# A minibinder for the lactose-specific IIa component of the PTS

The target is the lactose-specific IIa component from Bacillota, part of the phosphotransferase system (PTS) that bacteria use for sugar uptake. Its binding site is a long, mostly helical surface that mixes hydrophobic and charged side chains. The binder has 81 residues and lays two helices, joined by a loop, along this surface.

Target sequence: MICFQIISSSGAAKSSYIEAMRYARKFDFEKAEELIEEGKKEYLKAHEAHSELIYKETNGEKIDFSLILMHAEDQLMAADNFRLICEENISILKLVKDLK

Starting binder: SEERKEEIRRLLEAHPDYVLGLLEERGKEQFEAYRERYDDGPSPLTPEQREIFYSAFARAQLEQFRILLEIQLEMFEIVDD

Predicted starting complex, target first:
Amino acid sequence: MICFQIISSSGAAKSSYIEAMRYARKFDFEKAEELIEEGKKEYLKAHEAHSELIYKETNGEKIDFSLILMHAEDQLMAADNFRLICEENISILKLVKDLK
Amino acid sequence: SEERKEEIRRLLEAHPDYVLGLLEERGKEQFEAYRERYDDGPSPLTPEQREIFYSAFARAQLEQFRILLEIQLEMFEIVDD
Repeated sequence: MICFQIISSSGAAKSSYIEAMRYARKFDFEKAEELIEEGKKEYLKAHEAHSELIYKETNGEKIDFSLILMHAEDQLMAADNFRLICEENISILKLVKDLK
Repeated sequence: SEERKEEIRRLLEAHPDYVLGLLEERGKEQFEAYRERYDDGPSPLTPEQREIFYSAFARAQLEQFRILLEIQLEMFEIVDD
């Protein structure tokens, strides 16, 4: 089911971004960037699954309301919010490292 | 350079408000996108469905903010060495 693919890959992306921030707190930016790339690969899977739903809707197919669909869309957006915050936090940490 | 150090300190001091602002804008954008799809779209939600849906959206936003806030607090502990 497309919604479960979105939820699963979004969760994997979120986990990778959280781990990336944990390494960045130790100023291990090489490992953090590896984990960001892993998260982006998982996010792409979730985004591609979501795009299939959008494609169906664009072609006139109705996508009925469901709580699982809503949850999947919330998880997709949350994963991208974690990426955004992760990258912003790493940027400021790199500047802090330059002070030390 | 002392000018560079002071610039970085200003950015660091503003960072929490900057990050919270980004999350607020993202939440507003998603709320409006959901309204366009589920209130004004071709298959509008019933009043009962709307209450359930936006309640779940609010809970998801709160969970996300709690996790990210914990991470931001840990970041400031590292910076305050």

All structures and outcomes here are computed predictions, and no binding has been measured. Each variant is compared with the parent sequence, meaning the best design up to that point. Edits always refer to the binder.

## Helix ends and the flanks of the loop

The first variant combines V19I, I52W, E74W and D81W. For this binder, the set is predicted to be about binding-neutral, and it is not kept. Binder Trp74 trades a salt bridge with target Arg25 for a backbone hydrogen bond to it and packing against target Met21, Arg22 and Arg25. Binder Trp81 also gives up a salt bridge, while Trp52 reaches target Phe65. The added packing may offset the lost charge pairs.

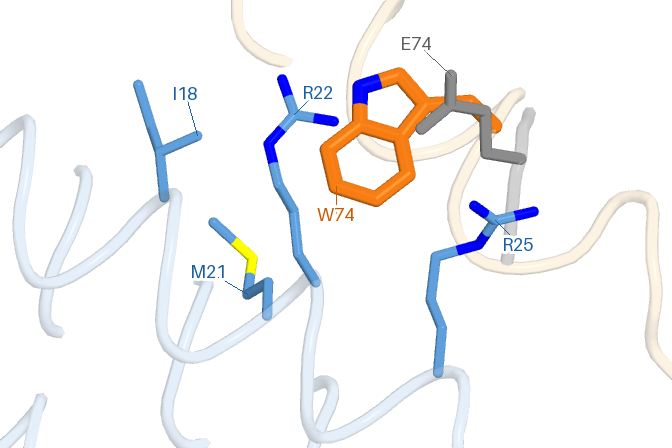
E74W beside target Met21, Arg22 and Arg25, with the old side chain in gray, the new one in orange and target residues in blue. The close-ups each come from a single predicted structure, whose polar contacts are dashed; the text goes by what most predictions agree on, which may be fewer bonds.

Next come L12F, H15W, R37L and M75R. Predicted affinity for the target: much worse. In the parent sequence, binder His15 hydrogen-bonds to target Asn89, binder Arg37 pairs with target Glu73, and binder Met75 rests against target Arg25 and Leu93. The variant cannot be placed reliably, so crowding by the larger rings and repulsion from target Arg25 are only possible explanations.

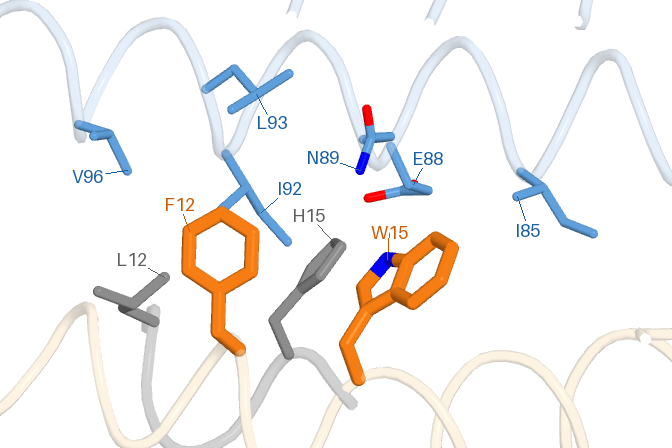
H15W and L12F near target Glu88, Asn89, Ile92 and Val96.

As far as binding the target goes, L23W, Q30I, Q49V and F53Y together are predicted to be highly detrimental. No dependable binding geometry emerges. Isoleucine cannot reproduce the hydrogen bond from binder Gln30 to target Asp74, and tryptophan may be too large where binder Leu23 meets target Asn81 and Ile85.

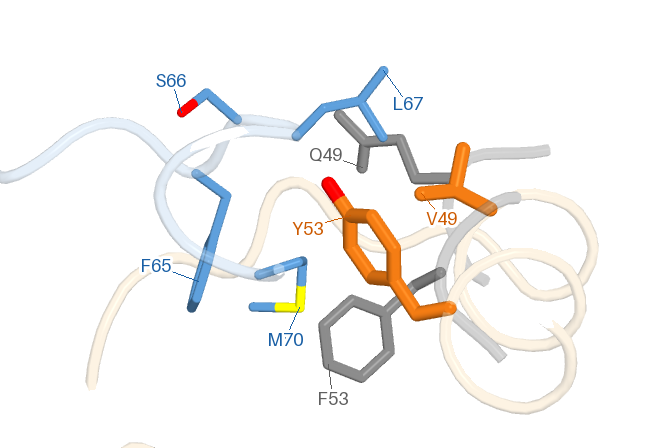
F53Y and Q49V near target Phe65 and Met70.

With L12D and H15Q in place, the modelled binder falls far below the parent sequence. Its position on the target is uncertain. Binder Leu12 ordinarily touches target Val96, a hydrophobic partner that probably suits aspartate poorly, and glutamine may not replace the packing of binder His15 against target Glu88 and Ile92.

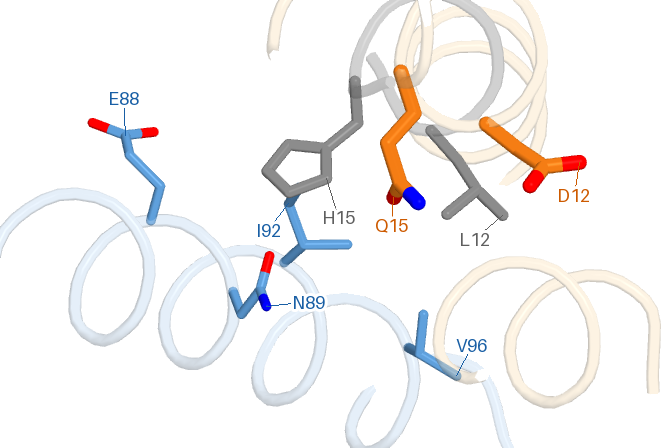
H15Q and L12D with target Glu88, Asn89, Ile92 and Val96.

## The middle of the site and its edges

For this binder, the combination of I8E, Y34L, Q64D and D81Q is computed to be roughly binding-neutral, and it is not carried forward. Binder Asp64 exchanges a hydrogen bond to target Asn81 for a salt bridge with target Lys14. Binder Leu34 meets target Met77 but lacks the tyrosine's hydrogen bonds to target Asp74, and I8E removes packing against target Leu95 and Leu99. Gains and losses plausibly cancel.

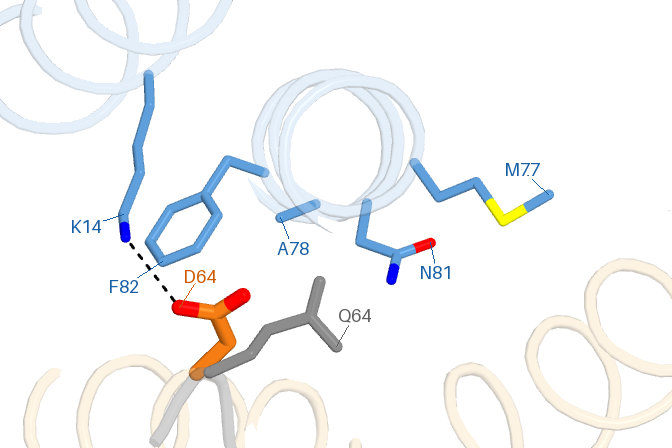
Q64D among target Lys14, Asn81 and Phe82.

The next variant carries L23N, R26V, Y34A and F57N. Expected affinity: sharply reduced. The complex is too uncertain to read, but the edits remove the salt bridge from binder Arg26 to target Asp80 and the hydrogen bonds of binder Tyr34. They also make a partner of target Ile85 polar, probably leaving the first helix poorly supported.

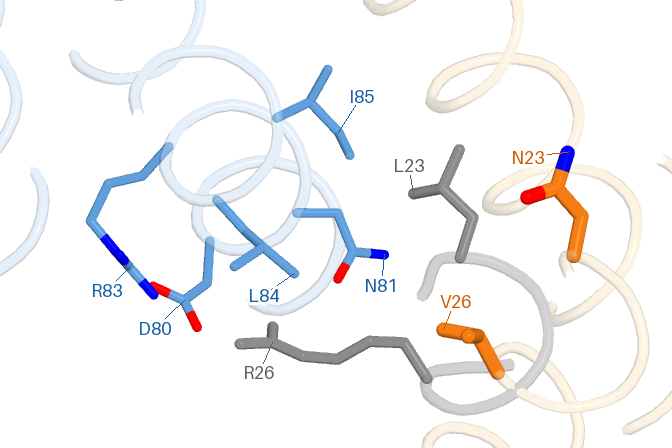
R26V and L23N near target Asp80, Asn81 and Ile85, with the variant laid onto the parent's pose.

Where target binding is concerned, R37N with L68Y is predicted to be strongly detrimental. Binder Asn37 loses the salt bridge to target Glu73. Binder Tyr68 still touches target Ile85 but no longer meets target Phe82, as leucine does. Either loss could be responsible.

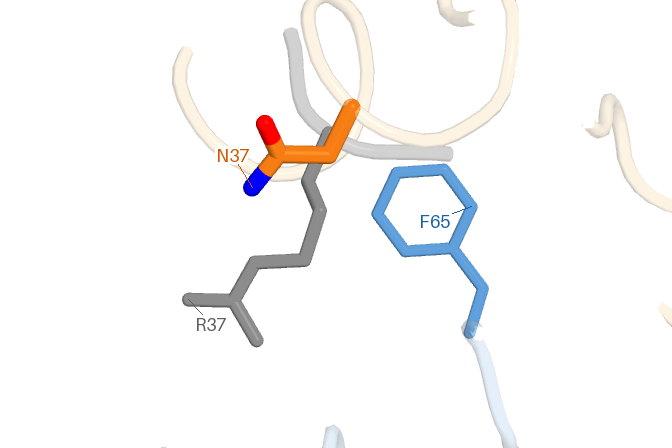
R37N and target Phe65, with the old binder laid onto the new pose.

With V19I and E74Q in place, the binder is predicted to roughly match the parent sequence, which stays unchanged. Binder Ile19 keeps the contact with target Ile85, and binder Gln74 holds target Arg25 through a hydrogen bond instead of a salt bridge. A neutral polar partner seems adequate there.

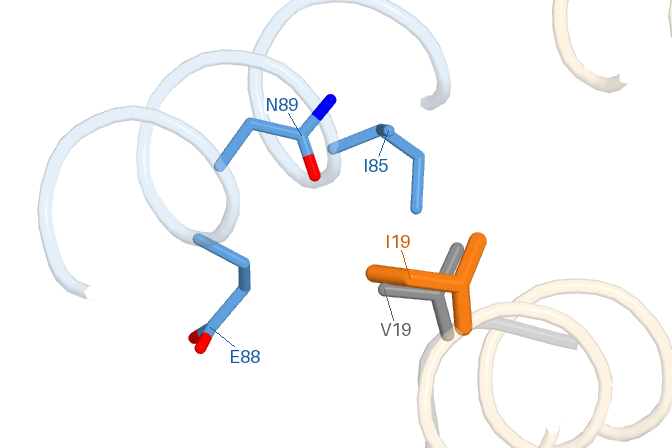
V19I beside target Ile85, Glu88 and Asn89.

For this binder, L11P, Y34A, I71R and Q72H are expected to hinder binding severely. The prediction settles on no trustworthy arrangement. Proline may disrupt the first helix, alanine removes the contacts of binder Tyr34, and arginine puts a charge where binder Ile71 lies against target Met21.

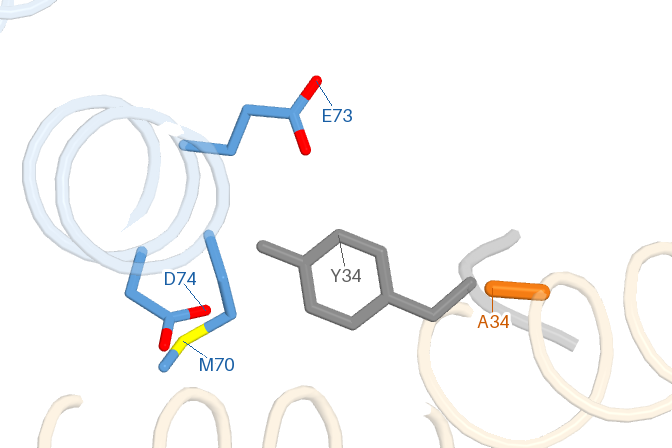
Y34A near target Met70, Glu73 and Asp74, with the variant superimposed on the parent's pose.

## The second helix and target Met70, Glu73 and Asp74

The edits here are P42S, F53Y, I71T and I78V. Modelled affinity for the target: worsened. Binder Tyr53 stays against target Phe65 but loses target Met70. The smaller binder residues Thr71 and Val78 lose contact with target Met21 and Arg25 respectively, so thinner packing along the second helix is a likely cause.

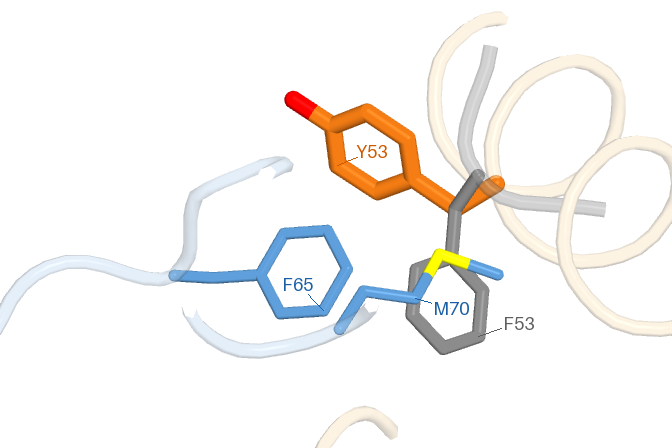
F53Y beside target Phe65 and Met70.

As far as binding the target goes, F53R with D81Q is predicted to be highly beneficial, and this variant becomes the parent sequence. Binder Arg53 retains the phenylalanine's packing against target Phe65 and Met70 and adds salt bridges to target Glu73 and Asp74. Arginine suits such a boundary because its long stem can cover hydrophobic surface while its charged tip reaches the acids.

Binder Ile52 also gains contact with target Phe65 and Met70, and binder Gln81 replaces a salt bridge to target Lys100 with a backbone hydrogen bond. The contacts suggest that F53R contributes more, although neither edit is tested alone.

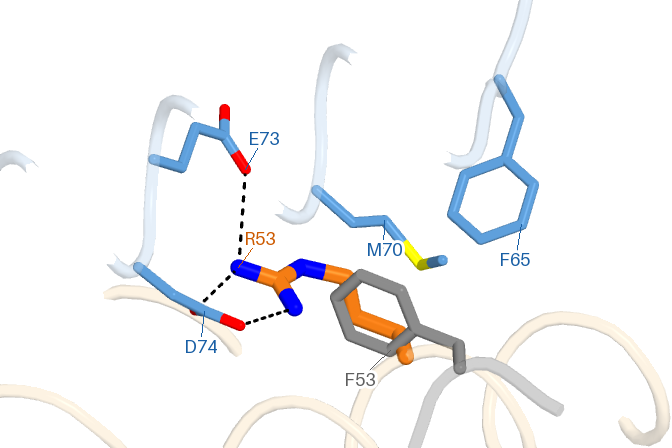
F53R with target Phe65, Met70, Glu73 and Asp74.

With Y34A, R53Y, A60E and I78V in place, the binder is predicted to underperform the new parent sequence by a wide margin. Binder Tyr53 hydrogen-bonds to target Asp74 but forms neither salt bridge, and binder Ala34 makes no lasting contact. A new salt bridge from binder Glu60 to target Lys14 apparently cannot compensate.

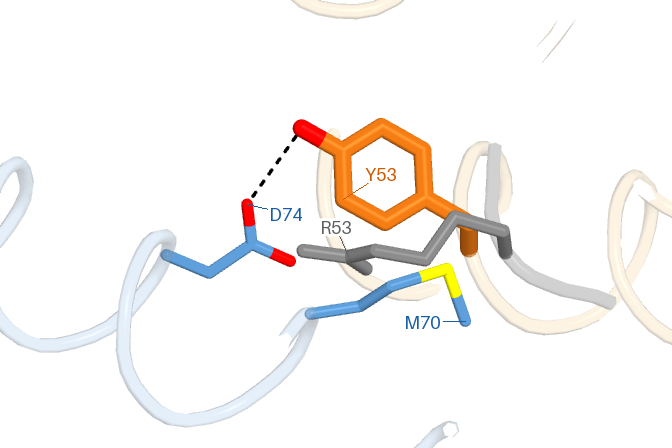
R53Y near target Met70 and Asp74, with the old binder superimposed on the new pose.

For this binder, F31L, R53F, M75L and I78V greatly hinder computed binding. The restored binder Phe53 covers target Phe65 and Met70 without pairing with the acids, while binder Leu75 loses the methionine's contacts with target Arg25 and Asn89. Binder Gln81 is still present, which supports a role for the arginine at position 53, though the other edits may share in the drop.

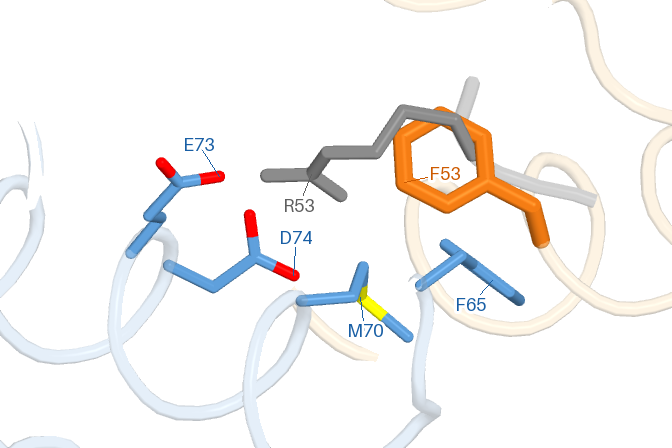
R53F with target Phe65, Met70, Glu73 and Asp74.

L23F and A56H come next. Predicted affinity: about the same, so the parent sequence stands. Binder His56 reaches target Met70, whereas alanine only grazes target Asp74. Binder Phe23 keeps contact with target Asn81 but loses target Ile85. The two effects may be small or may cancel.

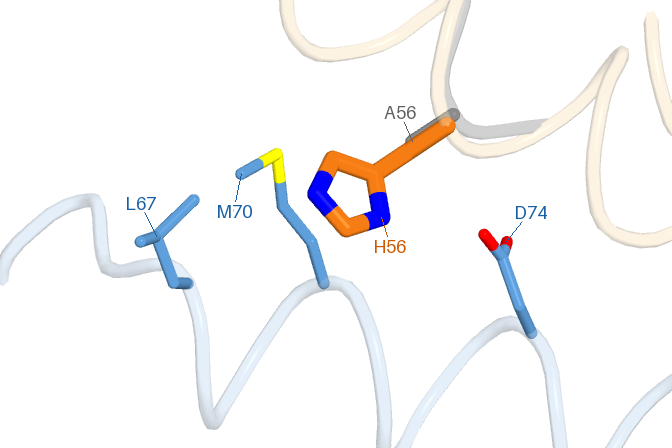
A56H near target Leu67, Met70 and Asp74.

In terms of target binding, Y34L, A56H, Q64D and I78V together are predicted to be beneficial, and all four enter the parent sequence. Binder His56 lies against target Met70 and hydrogen-bonds to target Asp74. Binder Asp64 again pairs with target Lys14, while binder Leu34 gives up hydrogen bonds but stays on target Met77. Binder Val78 keeps a backbone hydrogen bond to target Lys100 and adds packing against target Arg25, Phe27 and Leu93. Nearby, binder Glu77 gains a salt bridge to target Arg25.

Each of these edits also occurs in an earlier variant that is neutral or worse, so the gain seems to depend on the surrounding sequence and cannot be assigned to any one of them.

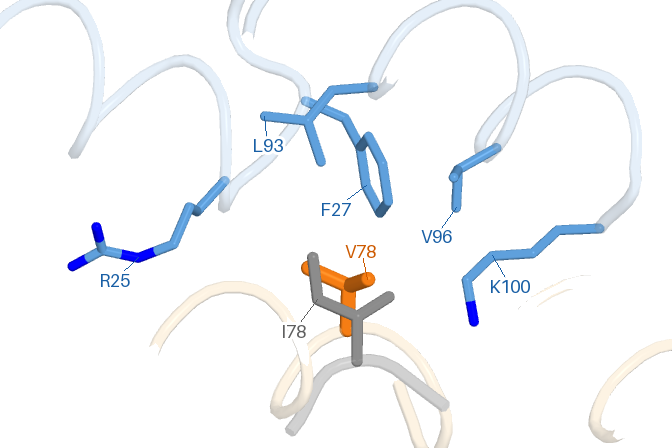
I78V among target Arg25, Phe27, Leu93 and Lys100.

## The loop and the faces of both helices

With P42S and Q49R in place, the modelled binder is about level with the parent sequence, and neither edit is kept. Binder Arg49 touches target Phe65 as glutamine does, with no new salt bridge. Binder Ser42 only brushes target Glu57, where proline packs, apparently at little cost.

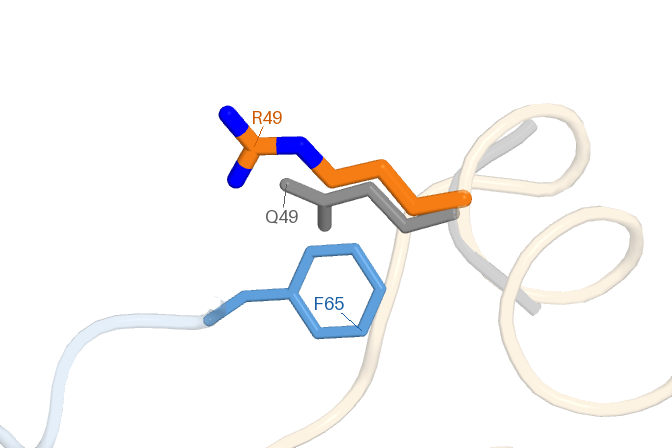
Q49R beside target Phe65.

For this binder, Q49V, A60L, E74R and E77N are predicted to hinder binding. Binder Val49 and Leu60 retain their respective contacts with target Phe65 and Asp74. The clearer change is at target Arg25, which loses both acidic partners and has a like charge placed nearby. That probably contributes to the decline.

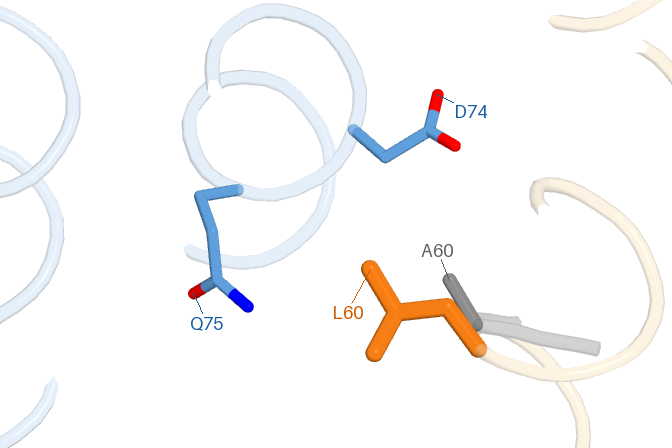
A60L near target Asp74 and Gln75.

Another variant brings R4M, Q30I, F57R and L68V. Computed affinity: far lower. Without a reliable complex, only the old contacts offer clues. Isoleucine cannot make the hydrogen bonds of binder Gln30 to target Asn81 and the Met77 backbone. F57R puts a charge by target Met77, and valine may be too short to span target Phe82 and Ile85.

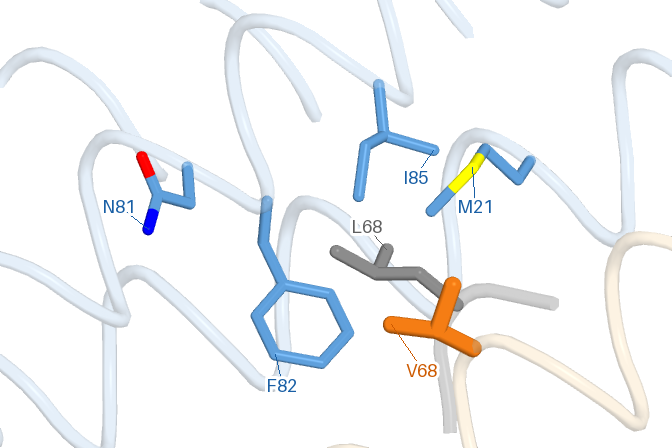
L68V with target Met21, Asn81, Phe82 and Ile85.

As far as binding goes, V19A, R26K, Q30K and Y38R are predicted to be very detrimental. The binder again has no well-defined placement. Alanine offers target Ile85 less surface, and lysine may not reproduce the geometry of binder Arg26 or Gln30. Adding positive charge near the target's acids does not seem sufficient in itself.

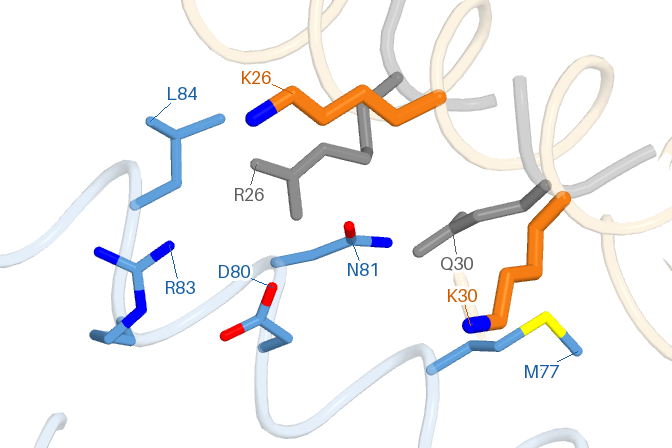
R26K and Q30K near target Met77, Asp80, Asn81 and Arg83, with the variant laid onto the parent's pose.

## The whole interface

The best design carries Y34L, F53R, A56H, Q64D, I78V and D81Q. It is predicted to bind far better than the starting binder, and its interface is modelled with confidence.

Final binder: SEERKEEIRRLLEAHPDYVLGLLEERGKEQFEALRERYDDGPSPLTPEQREIRYSHFARAQLEDFRILLEIQLEMFEVVDQ

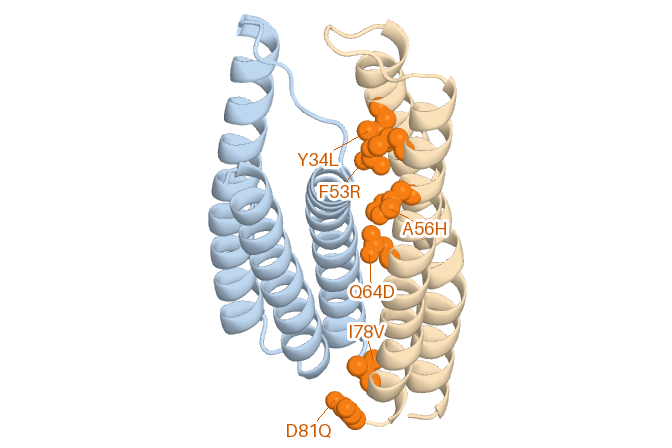
The final complex, with the target in pale blue, the binder in pale orange and side chains that differ from the start as orange spheres.

The predictions favor a binder that combines hydrophobic packing with precisely placed charges. The clearest case is arginine at binder position 53, covering target Phe65 and Met70 while pairing with target Glu73 and Asp74, with histidine at 56 alongside. The favored design also sets binder Asp64 against target Lys14, binder Arg26 and Arg37 against target acids, and binder Glu74 and Glu77 against target Arg25.

Hydrophobic side chains at binder positions 12, 19, 23, 34, 68, 71, 75 and 78 follow the target's nonpolar surface, while binder His15, Gln30 and Gln72 supply hydrogen bonds. Positions 42 and 49 appear more tolerant. Because the edits come in groups, these assignments remain inferences. The predictions argue against putting charges on the purely hydrophobic contacts of positions 12 and 71, cutting position 34 down to alanine, placing proline in the first helix, using phenylalanine or tyrosine at 53, or facing target Arg25 with another positive charge.